# Editing a minibinder against a YbaK/EbsC family protein

The target is a YbaK/EbsC family protein from Photobacterium damselae.

Target sequence: MPYQEWQHEDILDFTTDAIVAERLGWTAAPTKSLFLKIKGGGYCLLLTHRDNRLNSKQIKQAIGKRVSVCSDEEMIEQIHCVPGAVCPFSLPQHITLLVDPDIYNYQEIMFTPGKPDHTFAFATEQLPLLLGQLNNPVVLLTPDKSESITTL

Starting binder, 68 residues: QETRRYSLSSKDDAREFLARIMGHQIATQYEVAAERAKKLSEEEREKYLEDFFKAVYSVKDFLLRLLQ

A model of the two together, with the target as the first chain:
């Protein structure tokens, strides 16, 4: 299965994101990685679609605890990453990776390898193979059907 | 700017892809840690850098296993 890699200018705002995406013809779904602190102690990282909101109820169903988004300073202290450019594949092995099942609705996903001037894309069906190479605990969240219920 | 295409058809391809990703991330983590260390007292700096190198070393051990 192929994957793609690009080097480009730093993407630090929505305007630059749009310019680069149009120029490079990006069609893969953009993802984000949210660094979360667990109520009661510990940390996890959520891999999700850029446009999705944090669903604390969905996470509580999976790990039994509520979470909140860490501050930029806490992220820097704990995983030494650039805020806004977190990579899910290079974290200390005690950080649990949470995977939003919604990303499997997209044929390709894209992410940063921790640098705002680099982007990778690959077929989403290969994500389990990549995650399987990591030492981190990985939890696939259960789809939250309440998020898909329309308030007509 | 460059575009590269790679195959993810095997464990070896996946390991190579992850090694490339982790190389970028580790380089960035070094820069971030160095900047933060400048703002700490000498005692805090030594402890911070010790913890940082333990974390990066753990990733290195992971990468070395991927190459076997």
């Amino acid at each position: 299965m192929p994957y793609q890699e690009w080097q480009h200018e730093d993407i630090l705002d929505f305007t630059t994101d749009a310019i680069v995406a149009e120029r490079l013809g990006w069609t893969a779904a953009p993802t984000k990685s949210l660094f979360l602190k667990i109520k009661g102690g510990g940390y996890c990282l959520l891999l999700t679609h850029r446009d999705n909101r944090l669903n604390s109820k969905q996470i509580k169903q999976a790990i039994g605890k509520r979470v909140s988004v860490c501050s930029d300073e806490e992220m820097i202290e704990q995983i030494h990453c650039v805020p806004g450019a977190v990579c899910p594949f290079s974290l200390p092995q005690h950080i649990t990776l949470l995977v939003d099942p919604d990303i499997y609705n997209y044929q390709e996903i894209m992410f940063t390898p921790g640098k705002p001037d680099h982007t990778f894309a690959f077929a989403t069906e290969q994500l389990p193979l990549l995650l399987g190479q990591l030492n981190n605990p990985v939890v696939l969240l259960t789809p939250d059907k309440s998020e898909s219920i329309t308030t007509l | 700017q460059e575009t590269r295409r790679y195959s993810l058809s095997s464990k070896d391809d996946a390991r190579e892809f992850l090694a490339r990703i982790m190389g970028h991330q580790i380089a960035t983590q070094y820069e971030v840690a160095a900047e933060r260390a400048k703002k700490l007292s000498e005692e805090e700096r030594e402890k911070y850098l010790e913890d940082f190198f333990k974390a990066v070393y753990s990733v290195k051990d992971f990468l070395l296993r991927l190459l076997q």

All structures and binding outcomes here come from computation, and none is measured.

The binder's opening loop runs alongside the target's first residues. On helix 1, binder F17, L18 and I21 meet a hydrophobic patch that includes target F89, F111 and F120, while R36 reaches the acidic target pair E73 and E77. Helix 2 brings binder Y48 and F52 to target H80. Each step is compared with the reference, the best design so far.

## 1. Y6F, K11R, F52R

Binder Y6 lies against target Y3, K11 grazes L129 and Q133, and F52 rests on H80. Swapping in these replacements is predicted to leave an equally good binder. F6 loses a backbone hydrogen bond to target Y3 but reaches F122 and Q126, R11 has no stable partner, and R52 adds a salt bridge to E77. Gains and losses may cancel.

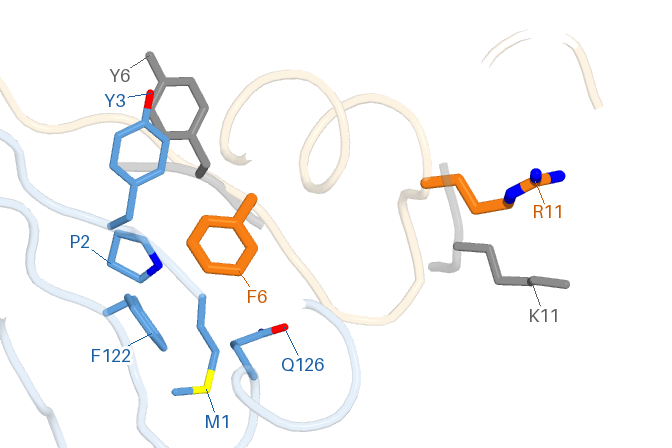
Y6F and K11R near target Y3, F122 and Q126, with old side chains gray, new ones orange and target residues blue. These views use one predicted model apiece and draw its polar contacts as dashes; some don't hold up in repeat predictions, and the text doesn't count them.

## 2. R4M

Binder R4 shares a backbone hydrogen bond with target E5. If R4M were made, binding would probably be unaffected. M4 only brushes the target and the bond disappears, suggesting that it contributes little.

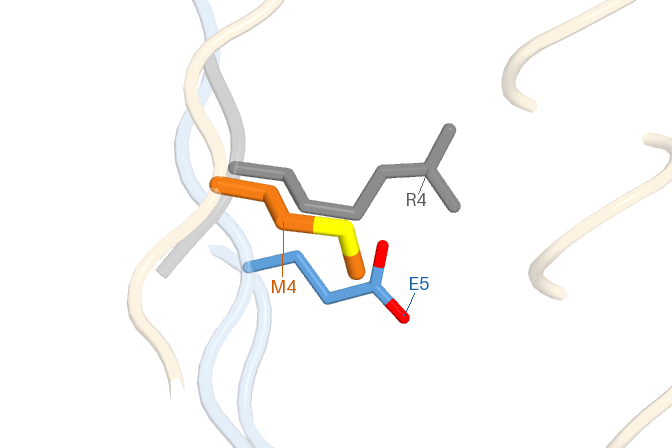
R4M beside target E5.

## 3. F52H

Binder F52 leans on target H80. Introducing F52H is expected to leave binding intact. H52 keeps that contact and adds a hydrogen bond, so one ring seems to serve as well as the other.

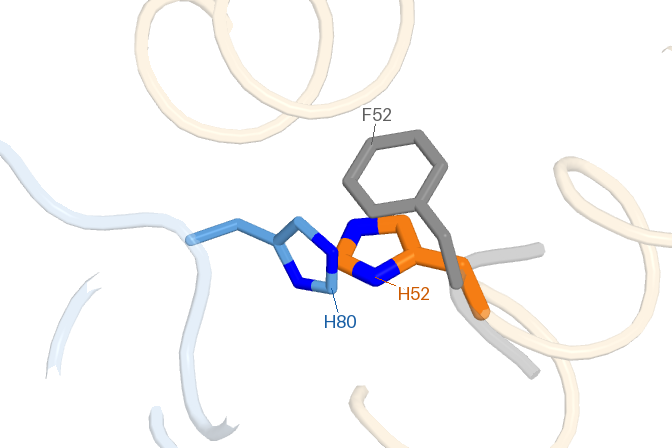
F52H beside target H80.

## 4. L8M, I21Y, Y48K

Binder L8 contacts target Y3, F122 and Q126, I21 sits in the hydrophobic patch, and Y48 hydrogen-bonds to H80. Predicted binding with these replacements worsens. The complex cannot be modelled reliably, so the new contacts are unknown. Crowding by Y21 or loss of the Y48 ring is plausible, but neither is isolated.

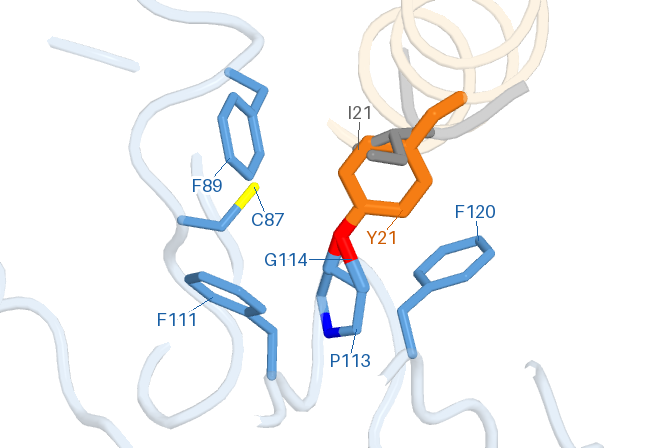
I21Y among target F89, F111, P113 and F120.

## 5. M22F, R36H, A55S

Binder M22 touches target S90, R36 forms salt bridges with E73 and E77, and A55 skims P92. There is reason to expect that these replacements make binding neither stronger nor weaker. F22 extends to target F89 and L134, S55 meets P92, and H36 lies against I76 and E77. Extra packing may offset the lost salt bridges.

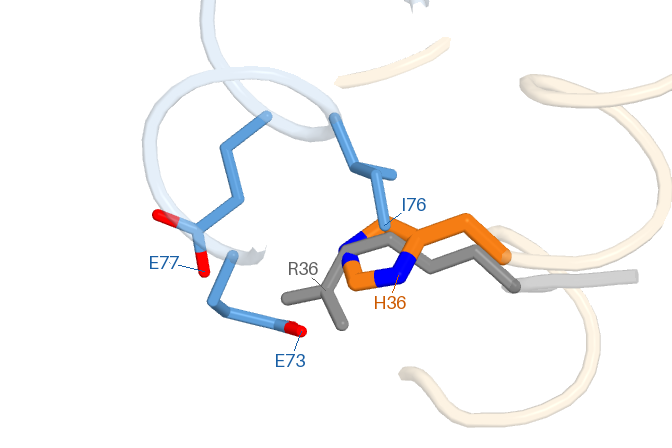
R36H near target E73, I76 and E77.

## 6. I26H

Binder I26 has no lasting target contact. Swapping in I26H should, by prediction, give an equally good binder. H26 only grazes target S90, probably too lightly to matter.

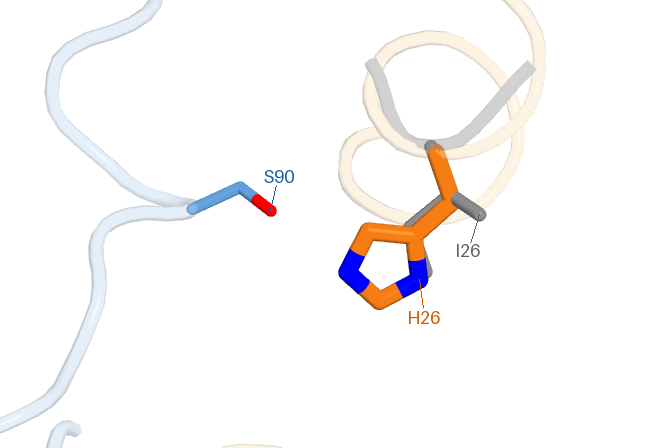
I26H near target S90.

## 7. R4K

Binder R4 bonds to target E5 through the backbone. With R4K, modelled binding would probably be untouched. K4 keeps both the bond and the positive charge.

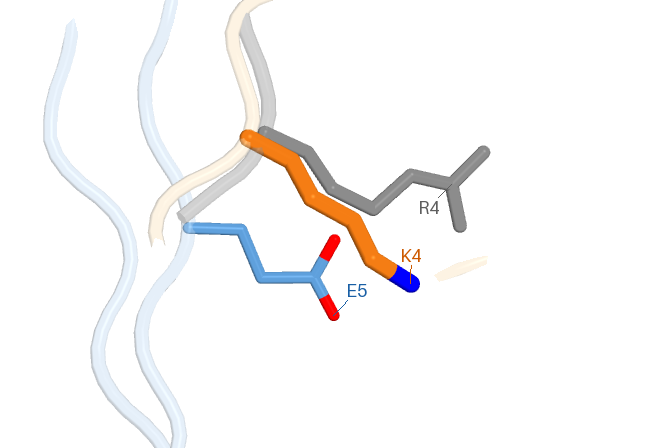
R4K beside target E5.

## 8. F62L

Binder F62 covers target Q133, L134 and N135. Introducing F62L is predicted to preserve binding. L62 retains only L134, which suggests that the ring's wider reach is dispensable.

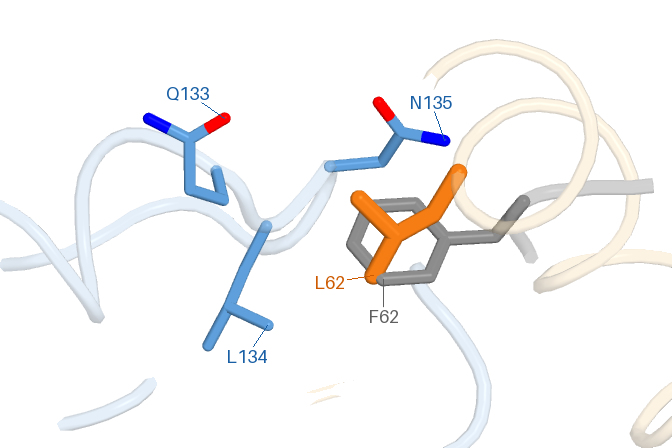
F62L near target Q133, L134 and N135.

## 9. I26V

Binder I26 sits just outside the interface. Computed binding with I26V holds. Like histidine, the smaller valine hardly reaches target S90.

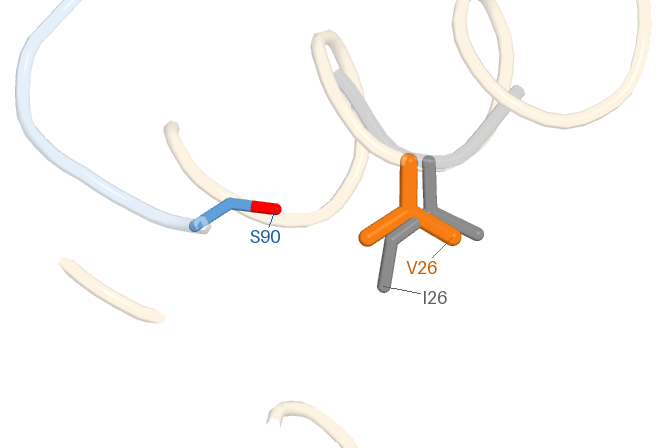
I26V near target S90.

## 10. A55F

Binder A55 makes only glancing contact with target P92. There is reason to expect that A55F makes binding much stronger. The ring settles against target H80, S90, L91 and P92, and binder Q29 gains a hydrogen bond to the S90 backbone, although R65 loses its bond to N135. Phenylalanine probably fills a hollow that alanine, and serine in step 5, are too small to occupy. This design becomes the reference.

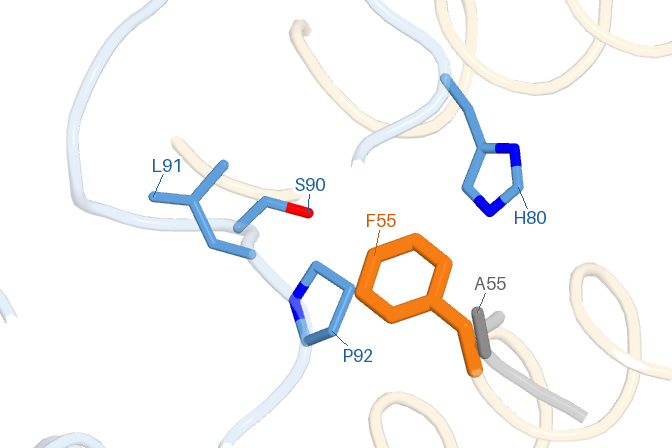
A55F among target H80, S90, L91 and P92.

## 11. I21V, V32I, R36Y

Binder I21 sits in the hydrophobic patch, V32 touches target I76, H80 and V82, and R36 pairs with E73 and E77. Swapping in these replacements is predicted to yield a stronger binder. V21 keeps the same neighbours, I32 adds target C81, and Y36 hydrogen-bonds to both glutamates while lying against them and I76. A closer fit may be responsible, though no single replacement can be credited. All three join F55 in the reference.

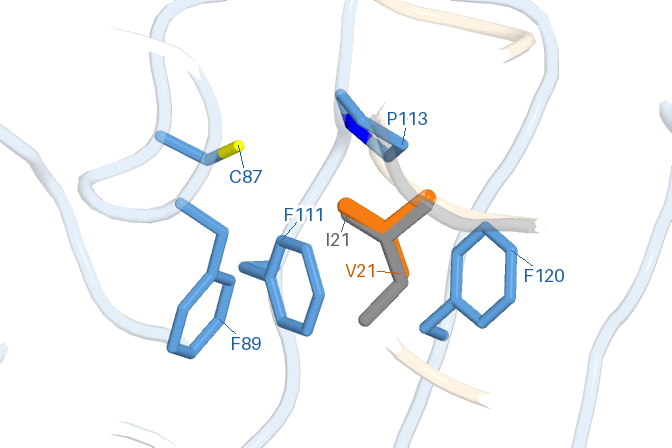
I21V among target F89, F111, P113 and F120.

## 12. E2H, Q25S, F52N

Binder E2 brushes the target's first strand, Q25 touches S90, and F52 rests on H80. If these replacements were made, binding would probably be compromised. S25 and N52 hydrogen-bond to their respective partners, but H2 has none, and the opening loop loses its backbone bonds to target Y3 and E5. The loosened loop or the smaller side chains could be responsible. The reference stays.

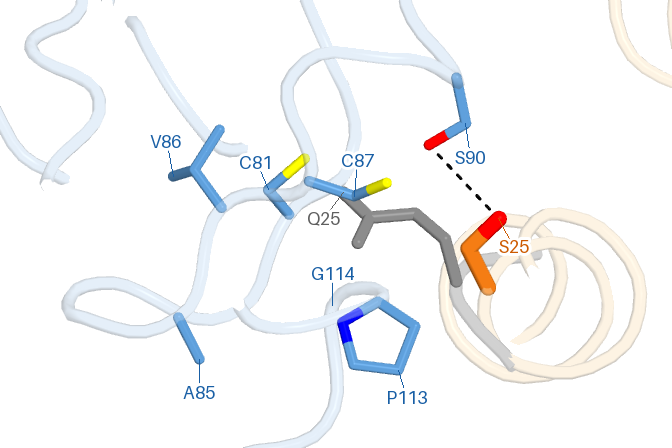
Q25S near target C87, S90 and P113.

## 13. K60R

Binder K60 makes no consistent target contact. Introducing K60R is computed to leave binding intact. Arginine finds no partner either, which likely explains the result.

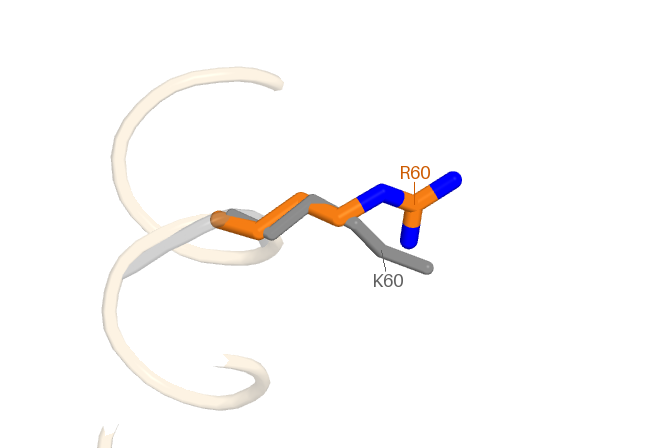
K60R, with no target residue close enough to draw.

## 14. M22T, T28W, F55I

Binder M22 contacts target F89 and S90, T28 touches G114, and F55 lies against S90, L91 and P92. Modelled binding with these replacements worsens. W28 spreads to target K115 and P116, but T22 loses S90 and I55 loses L91. Removing the ring is a plausible cause given step 10, though the other replacements may contribute. The reference keeps F55.

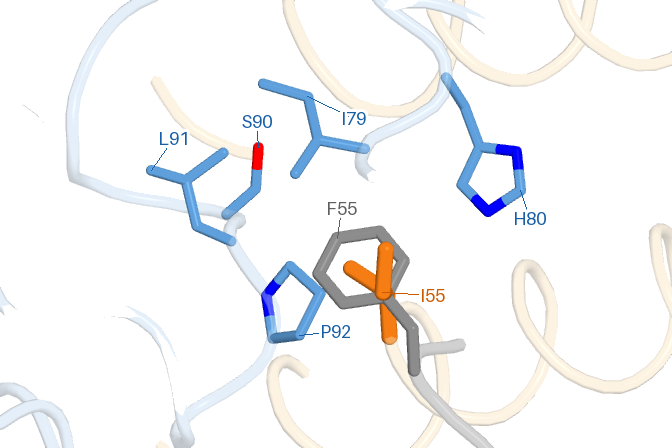
F55I near target H80, S90, L91 and P92.

## 15. E2N

Binder E2 skims target E5, W6 and Q7. There is reason to expect that E2N makes no real difference to binding. N2 sits just as loosely, so the charge appears unimportant.

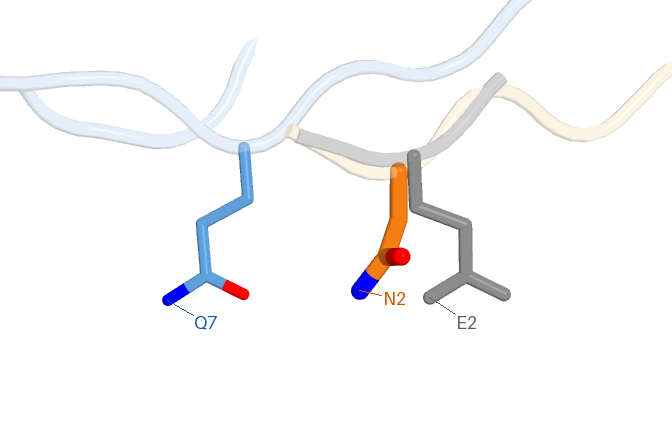
E2N near target Q7.

## 16. I26Y

Binder I26 now grazes target S90. Swapping in I26Y is expected to leave an equally good binder. Even this large ring gains no further contact, consistent with a position facing largely away.

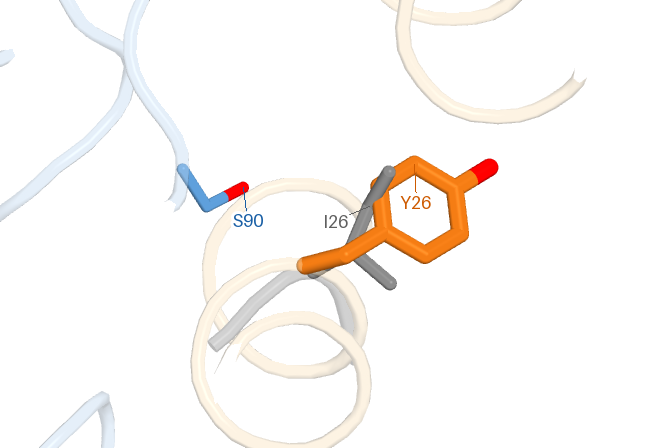
I26Y near target S90.

## 17. V21M, Y36R, Y48N

Binder V21 nestles among target F89, F111, P113 and F120, Y36 bonds to E73 and E77, and Y48 bonds to H80 and the I76 backbone. If these replacements were made, binding would probably be severely compromised. M21 keeps only F120 of those neighbours and shifts toward C87 and S90, R36 merely brushes I76, and N48 loses contact.

Arginine forms salt bridges from position 36 in the starting design, so its detachment may reflect a wider disturbance. As in step 4, a bulkier or longer residue 21 accompanies the loss of Y48, and their effects cannot be separated. The reference stays.

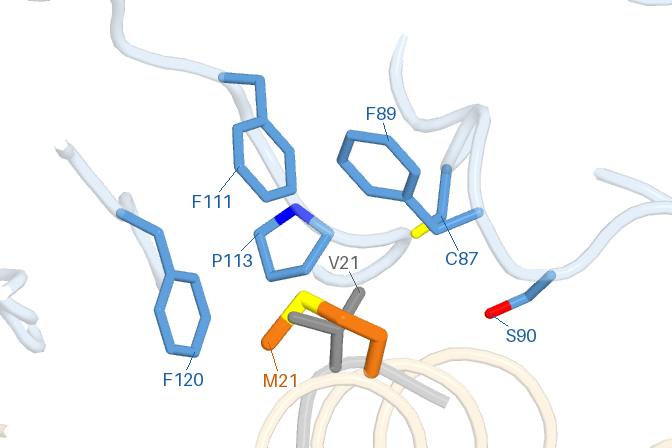
V21M near target C87, F89, S90, F111, P113 and F120.

## 18. E44R

Binder E44 has no stable target partner. Introducing E44R is predicted to strengthen binding. R44 forms salt bridges with target E73 and E77. The reversal probably turns repulsion into attraction, restoring the charge pairing given up with R36Y while keeping the tyrosine. This design becomes the reference.

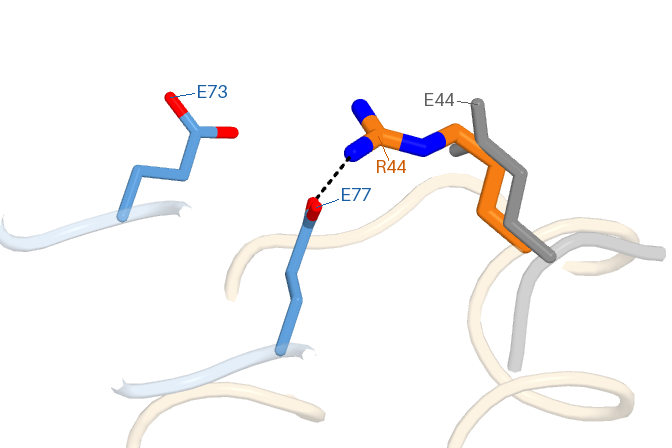
E44R beside target E73 and E77.

## 19. M22I, H24I, Q25S

Binder M22 contacts target F89 and S90, H24 hydrogen-bonds to H118, and Q25 bonds to the backbone of C87 and S90. Predicted binding with these replacements holds. I22 makes only light contact, I24 loses H118 but touches K115, and S25 bonds to S90. The thinner contacts do not explain the tie, but they suggest that Q25S need not be the cause of the decline in step 12. The reference stays.

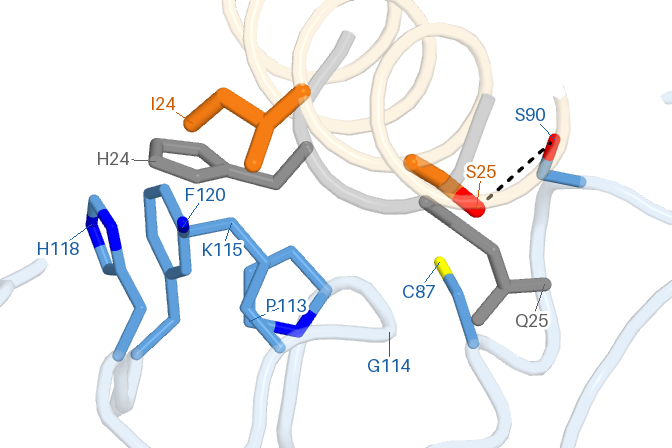
Q25S and H24I near target C87, S90, P113, K115, H118 and F120.

## The resulting design

The best design is the reference from step 18, carrying I21V, V32I, R36Y, E44R and A55F. Its interface is modelled with confidence, and it is predicted to bind far better than the starting binder.

Final sequence: QETRRYSLSSKDDAREFLARVMGHQIATQYEIAAEYAKKLSEERREKYLEDFFKFVYSVKDFLLRLLQ

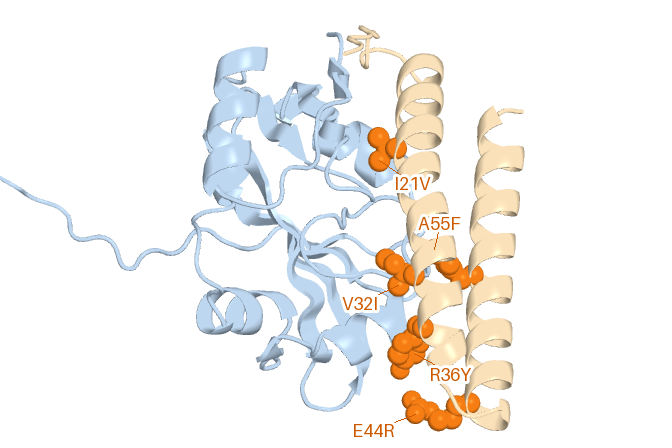
The final complex, with the target pale blue, the binder pale orange and the replaced side chains as orange spheres.

## What this target wants

The predictions favor a hydrophobic face on helix 1 against the patch around target F89, F111 and F120, with a compact branched residue at binder position 21. Binder F17 and L18 also lie on this face, though neither is varied. The clearest single gain comes from phenylalanine at 55, against target H80 and S90 to P92.

Around target I76 and H80, the favored arrangement has binder I32 and tyrosines at 36 and 48, with Q29 bonding to nearby target backbone. The acidic target pair E73 and E77 favors arginine at binder position 44.

Binder positions 4, 26, 60 and 62 tolerate the replacements tried, and 52 accepts histidine. The predictions argue against a small residue at 55, an acid at 44, and lengthening or enlarging residue 21 while removing Y48.